Scientist: The surface our nanobody covers takes in a helix, the loop after it and an exposed strand edge. The target is a GST N-terminal domain-containing protein from the Parcubacteria group.

Target sequence: MLTLYLQPFCHYCERVLRFISEHELSVHTKDISREASVATELIALGGKRQVPYLIDETAGVSMYESADIIEYLKTHYVH

Starting nanobody: EVQLVESGGGLVQAGGSLRLSCAASGFTGPPDIMYWYRQAPGKEREWVAAISLGGDTYYADSVKGRFTISRDNSKNTVYLQMNSLKPEDTAVYYCNVAFYLTRTVMRHYWGQGTQVTVSS

Modelled complex:
């Protein structure tokens, strides 16, 4: 299961979302601007308040930085 | 071999307390972040608490003020003190630890879980 933490008006988040859409990837999203608890969760899970942040629970990895996220998705989920 | 072993689960009356432990072995140093998660029957697994290597703590709203996470880096062990337990805290509790592989990427390891049952 893939989860992406994001927020509105985030250019880097939009890059990841565009890649997801273009390749029809299945990713759950969590918007850190809608609830303060989601932002706290992001900081707790990743160590800092920064988006986008990806969790791949099945593979047991997580990462910041849109470029790293896109490369990861491309390598493991796009053929 | 990497192992995470949870202990301290059991059956307790509402209002009671339990202390969970998770010992991590097979690592060359302390985890960068240690976590507790839980999964109630028929629900998705949810984050409960986290503690950084520097000792900063974070809690889900549902447990804030009742649960306390702590760690002992000399033993690579994370603890969850659970007070004022409620029937809705009934779940399998999982330990998770993370290490940075790079500046931006972390690897996670999961324990097998320990059952906590809170009767009304």

Colleague: All structures and outcomes here are computed, not measured. Numbering runs sequentially along each chain, without an antibody scheme. The binder's Y35, W47, A50 and Y58 cover the target helix around A44 and L45, while its CDR3 pairs with the target strand from G60 to Y64.

Scientist: In the binder's CDR3, H108 lies against target G60 and V61, hydrogen-bonding to S62 and, backbone to backbone, to G60. Would H108N outcompete the starting design?

Colleague: No, it is predicted to lose. No reliable pose emerges. Asparagine can hydrogen-bond, but may lack the ring's reach and packing surface.

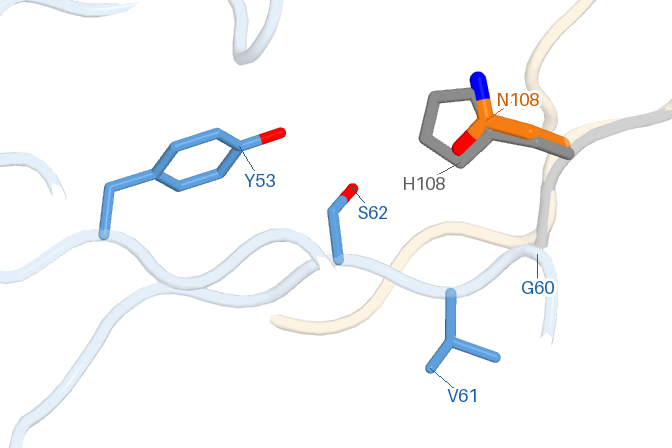
H108N near target G60, V61 and S62, with the old side chain gray, the new one orange and target residues blue. Each close-up shows one of several predicted models, with close polar atoms joined by dashes; the text follows the consensus of the predictions, so the two can differ.

Scientist: Y58, in CDR2, rests on target I43 and A44. Y58R: keep or toss?

Colleague: Toss; predicted binding is far worse. The mutant has no dependable pose, and a flexible, charged chain probably suits this nonpolar patch poorly.

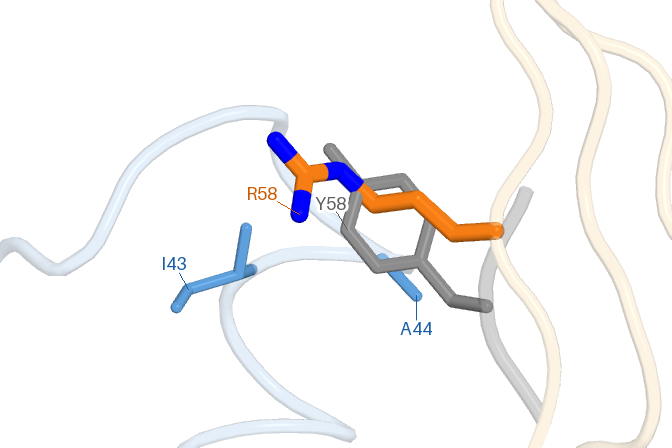
Y58R beside target I43 and A44.

Scientist: Take Y58F, T104D and M106L together. In CDR3, T104 touches target E65 and hydrogen-bonds to D68, M106 touches G46, and their backbones pair with Y64 and S62 respectively. Will this mutant bind worse?

Colleague: No, better by prediction, so all three carry forward. F58 and L106 keep the old contacts. D104 keeps the backbone bond and trades the bond to target D68 for a salt bridge with K48, despite acidic E65 nearby. That bridge may help, but this mutant cannot apportion credit.

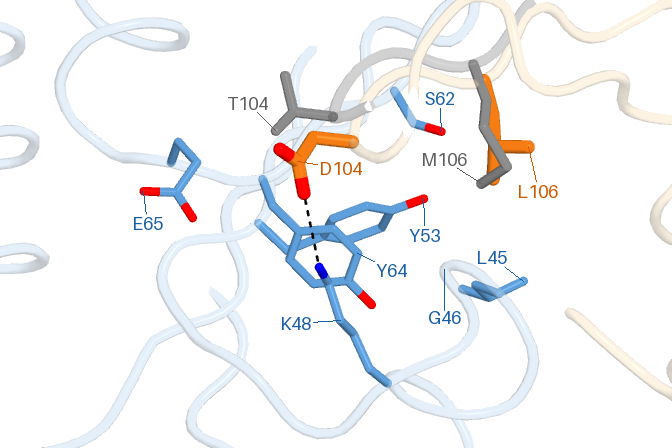
T104D and M106L with target G46, K48, S62, Y64 and E65.

Scientist: V105 sits on target M63, and R107 hydrogen-bonds to the backbone of A59 and G60. Does V105S with R107K outperform the best design so far?

Colleague: It underperforms in the prediction. S105 still meets target M63, but K107 bonds only to A59. Either the lost bond or serine's poorer nonpolar packing could be responsible.

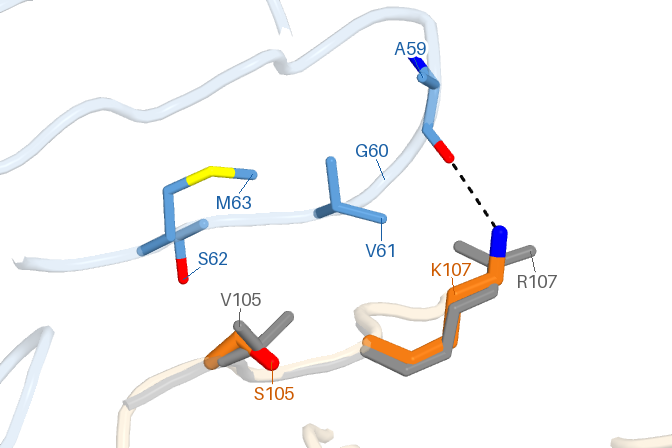
R107K and V105S along target A59 to M63.

Scientist: L106 touches target G46 and pairs with the S62 backbone. Does reverting it, L106M, improve, impair or maintain binding?

Colleague: It likely impairs it greatly. Methionine makes the same contacts, so they don't explain the predicted drop. Perhaps branched, less flexible leucine steadies the loop.

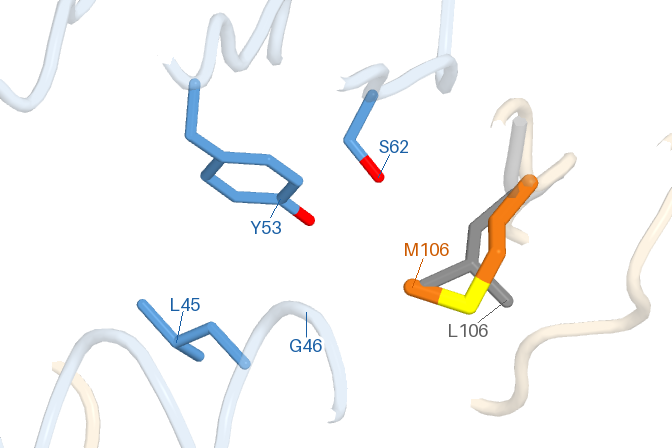
L106M near target L45, G46, Y53 and S62.

Scientist: I33 in CDR1 grazes target A44 and L45, and Y59 in CDR2 grazes T40. Would I33F with Y59N outcompete the best design so far?

Colleague: Yes, it is predicted to, and both carry forward. F33 reaches target G47, N59 makes no lasting contact, and L106 leaves G46. A flat ring may fit well against glycine, though the two mutations aren't separated.

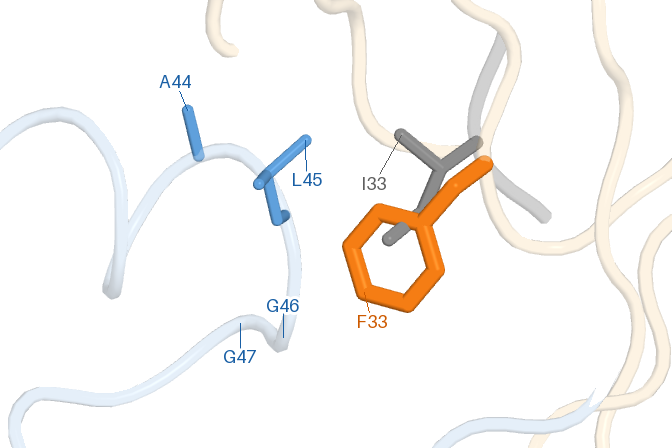
I33F beside target A44 to G47.

Scientist: V105, R107 and H108 line the target's A59 to M63 stretch. V105S, R107N and H108Y together: keep or toss?

Colleague: Toss; computed binding falls sharply, with no convincing pose. Changing three neighbors may upset the strand pairing, but none can be singled out.

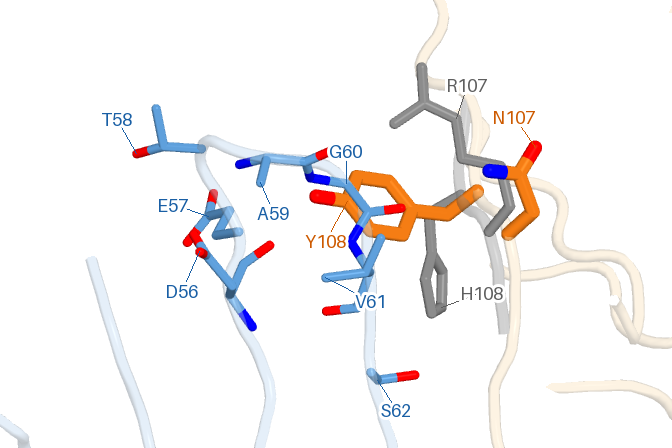
H108Y and R107N, laid onto the earlier design's pose, near target A59 to S62.

Scientist: Y35, in CDR1, presses on target L45 and hydrogen-bonds to its backbone. Will Y35H bind worse?

Colleague: Yes, far worse in the prediction. H35 still touches L45, but the hydrogen bond disappears, probably because histidine is too short. Binder L106 regains target G46, while framework W110 loses its contact with target E57.

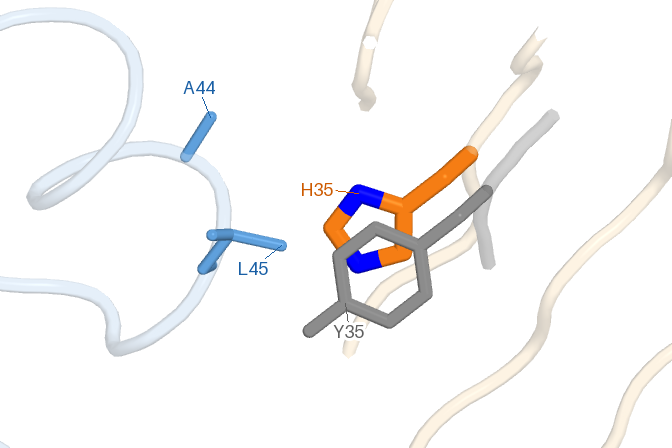
Y35H beside target A44 and L45.

Scientist: Y35 holds target L45, F58 covers I43 and A44, and V105 meets M63. Does combining Y35G, F58L and V105T outperform the best design so far?

Colleague: No, it is predicted to underperform badly, and its placement is uncertain. Removing two aromatic rings plausibly strips much of the packing from the helix.

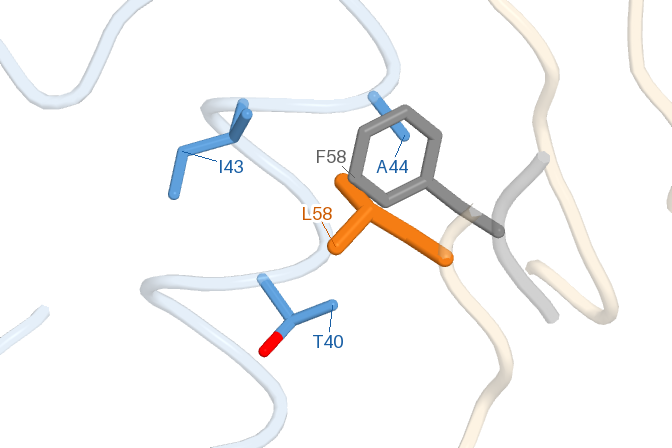
F58L near target T40, I43 and A44.

Scientist: F33 lies on target G47, F58 on I43 and A44, and L106 pairs with S62. What is your estimate for F33Y, F58E and L106Y?

Colleague: They likely impair binding severely, and no trustworthy pose results. A charge on the nonpolar helix patch is one suspect, and extra bulk at 106 another.

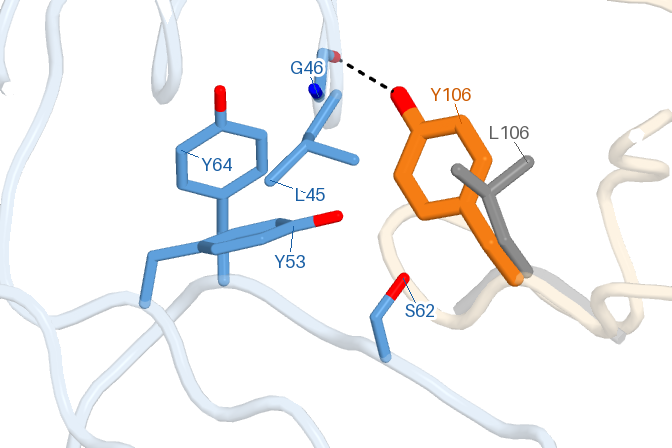
L106Y near target L45, G46, Y53, S62 and Y64.

Scientist: Would Y35W, F58W and L106Y outcompete the best design so far? They replace contacts with target L45, I43, A44 and S62.

Colleague: No, they are expected to lose heavily. The mutant doesn't settle into a clear pose. All three side chains grow, so crowding is plausible.

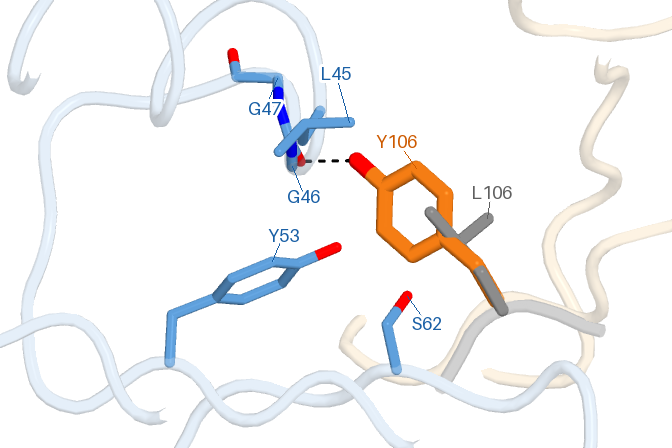
L106Y with target L45 to G47, Y53 and S62.

Scientist: Back to F33, on target G47. F33L: keep or toss?

Colleague: Toss; predicted binding worsens. L33 only brushes target A44 and L45, much as isoleucine did. Although binder D104 gains packing on target Y64 and L106 on G46, the ring's reach to G47 seems to matter more.

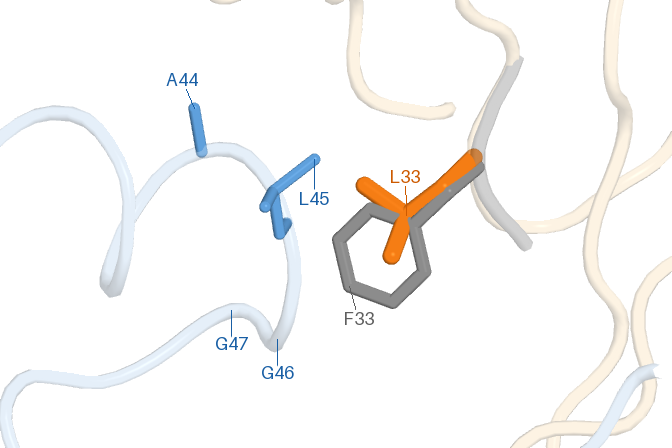
F33L beside target A44 to G47.

Scientist: D104 bridges to target K48 and pairs with Y64, but sits near acidic E65 and D68. Will D104M bind worse?

Colleague: Yes, it is modelled as worse. Methionine keeps the backbone bond and E65 packing but loses the salt bridge. That attraction apparently outweighs the nearby repulsion.

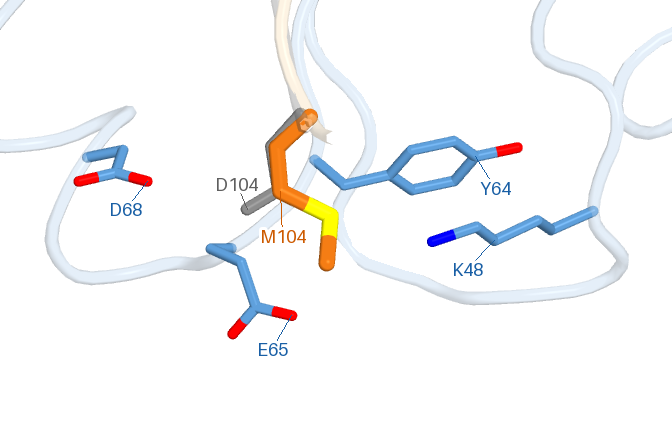
D104M among target K48, Y64, E65 and D68.

Scientist: F33Y with D104Y alters the residues meeting target G47 and K48. Is it fair to say it outperforms the best design so far?

Colleague: No, predicted binding is much weaker. Y33 stays on target G47 and Y104 on Y64 and E65, but the salt bridge goes, and binder W110 slips off target E57. The missing charge probably contributes; the hydroxyl at 33 might too.

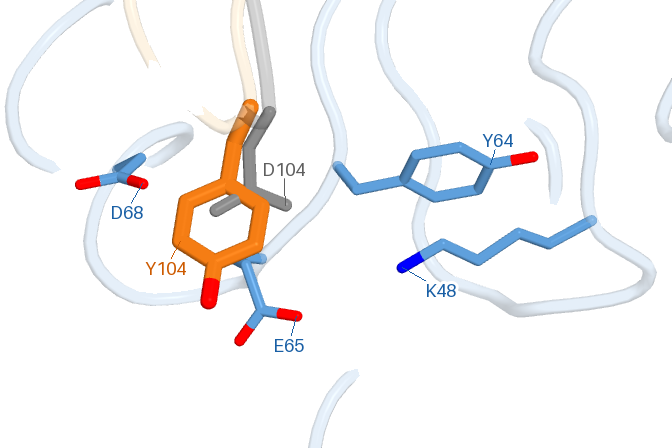
D104Y among target K48, Y64, E65 and D68.

Scientist: Y100, in CDR3, only skims target G46. Does Y100K improve, impair or maintain binding?

Colleague: It likely improves it, so K100 carries forward. The lysine has no persistent target contact, which leaves the predicted gain unexplained.

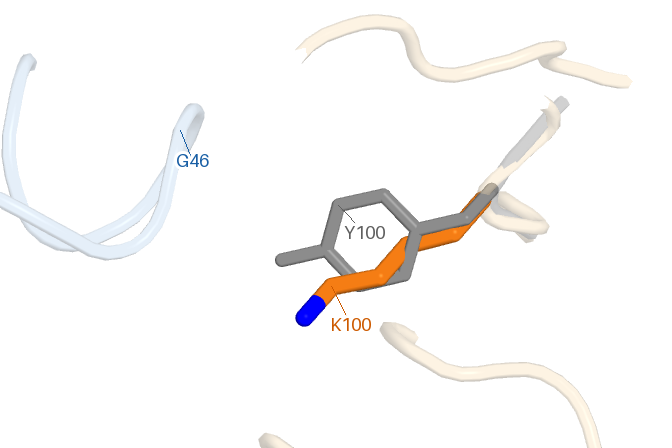
Y100K near target G46.

Scientist: Y35 bonds to the target backbone at L45, and R107 at A59 and G60. Would Y35R with R107N outcompete the best design so far?

Colleague: No, it is predicted to lose by a lot. R35 keeps both the bond and the packing, and binder H108 adds packing on target S62, but N107 loses its bonds and merely brushes G60 and V61. Asparagine is probably too short, and arginine may be a poor substitute for tyrosine's ring.

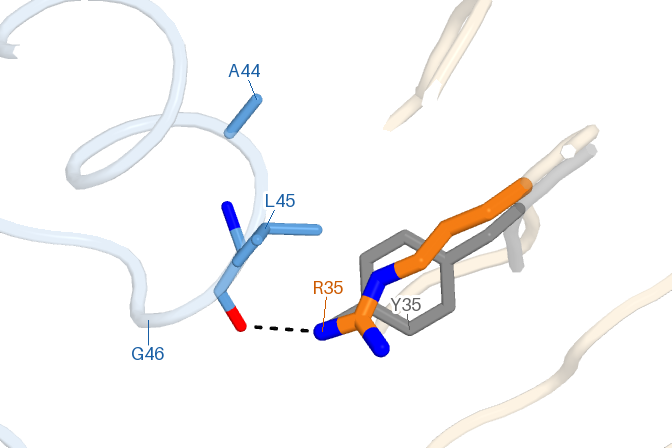
Y35R beside target A44, L45 and G46.

Scientist: V105 rests against target M63. V105T: keep or toss?

Colleague: Either; predicted binding is about the same, so valine stays. Threonine also rests on M63, and its similar branched shape probably suffices.

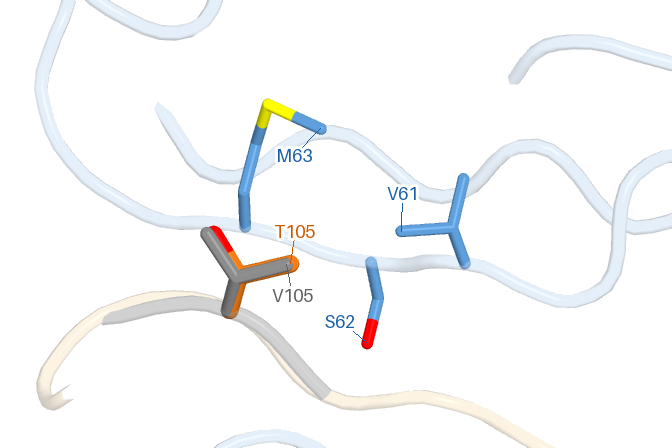
V105T along target V61, S62 and M63.

Scientist: N59 has no regular target partner, while R107 bonds to target A59 and G60. Will N59H with R107N bind worse?

Colleague: Yes, the prediction is worse. H59 finds no partner either, and N107 just grazes target G60. The lost backbone bonds are the likelier cause, though that mutation isn't isolated.

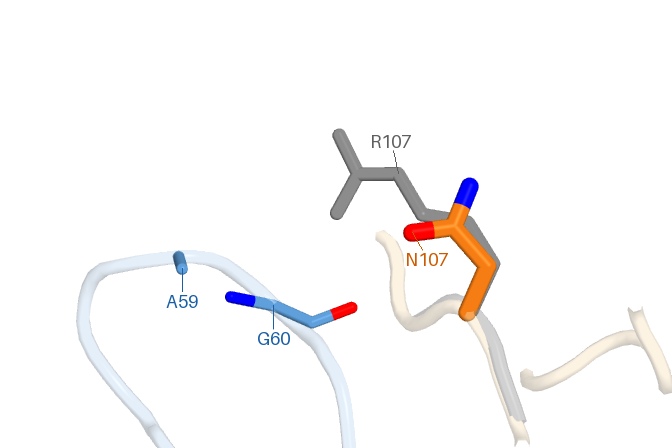
R107N near target A59 and G60.

Scientist: Y35 packs and bonds at target L45, and V105 touches M63. Does Y35L with V105I outperform the best design so far?

Colleague: No, it falls far short in the prediction, without a credible pose. Leucine cannot make tyrosine's side-chain hydrogen bond, a plausible cause, though isoleucine's extra bulk may contribute.

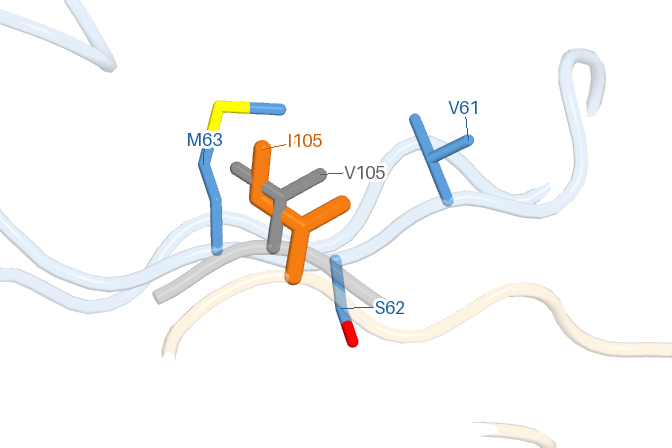
V105I along target V61, S62 and M63.

Scientist: Which design comes out best overall?

Colleague: The one with I33F, Y58F, Y59N, Y100K, T104D and M106L. It is predicted to bind far better than the start, with a confidently modelled interface.

Final sequence: EVQLVESGGGLVQAGGSLRLSCAASGFTGPPDFMYWYRQAPGKEREWVAAISLGGDTFNADSVKGRFTISRDNSKNTVYLQMNSLKPEDTAVYYCNVAFKLTRDVLRHYWGQGTQVTVSS

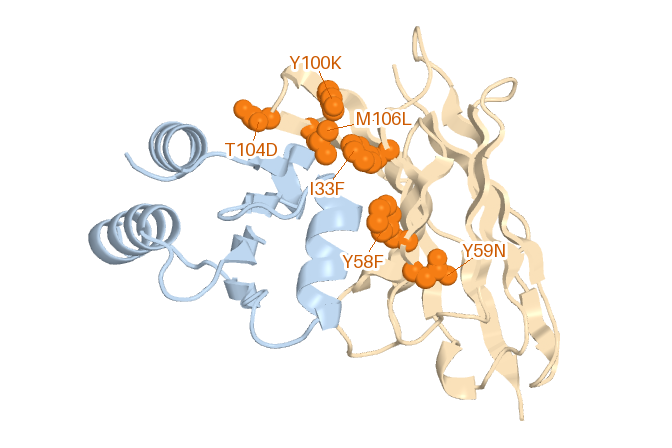
The final complex, with the target pale blue, the binder pale orange and side chains that differ from the start as orange spheres.

Scientist: So what does this target want from a binder?

Colleague: On the target's helix and loop, the predictions favor aromatic rings: binder F33 on G47, F58 on I43 and A44, and Y35 packing and hydrogen-bonding at L45. Along the strand, they favor backbone pairing, with aspartate at 104 for target K48, valine or threonine at 105, leucine at 106, arginine at 107 and histidine at 108. They also favor K100, for unclear reasons. Binder R45 and W110 meet target E57, and W47 and A50 cover the helix, but none of those was varied.

The predictions argue against charge at 58, replacing Y35, methionine at 106 and losing the charge at 104. Shortening R107 and enlarging several contact residues at once also look unfavorable, though that evidence comes only from combined mutations.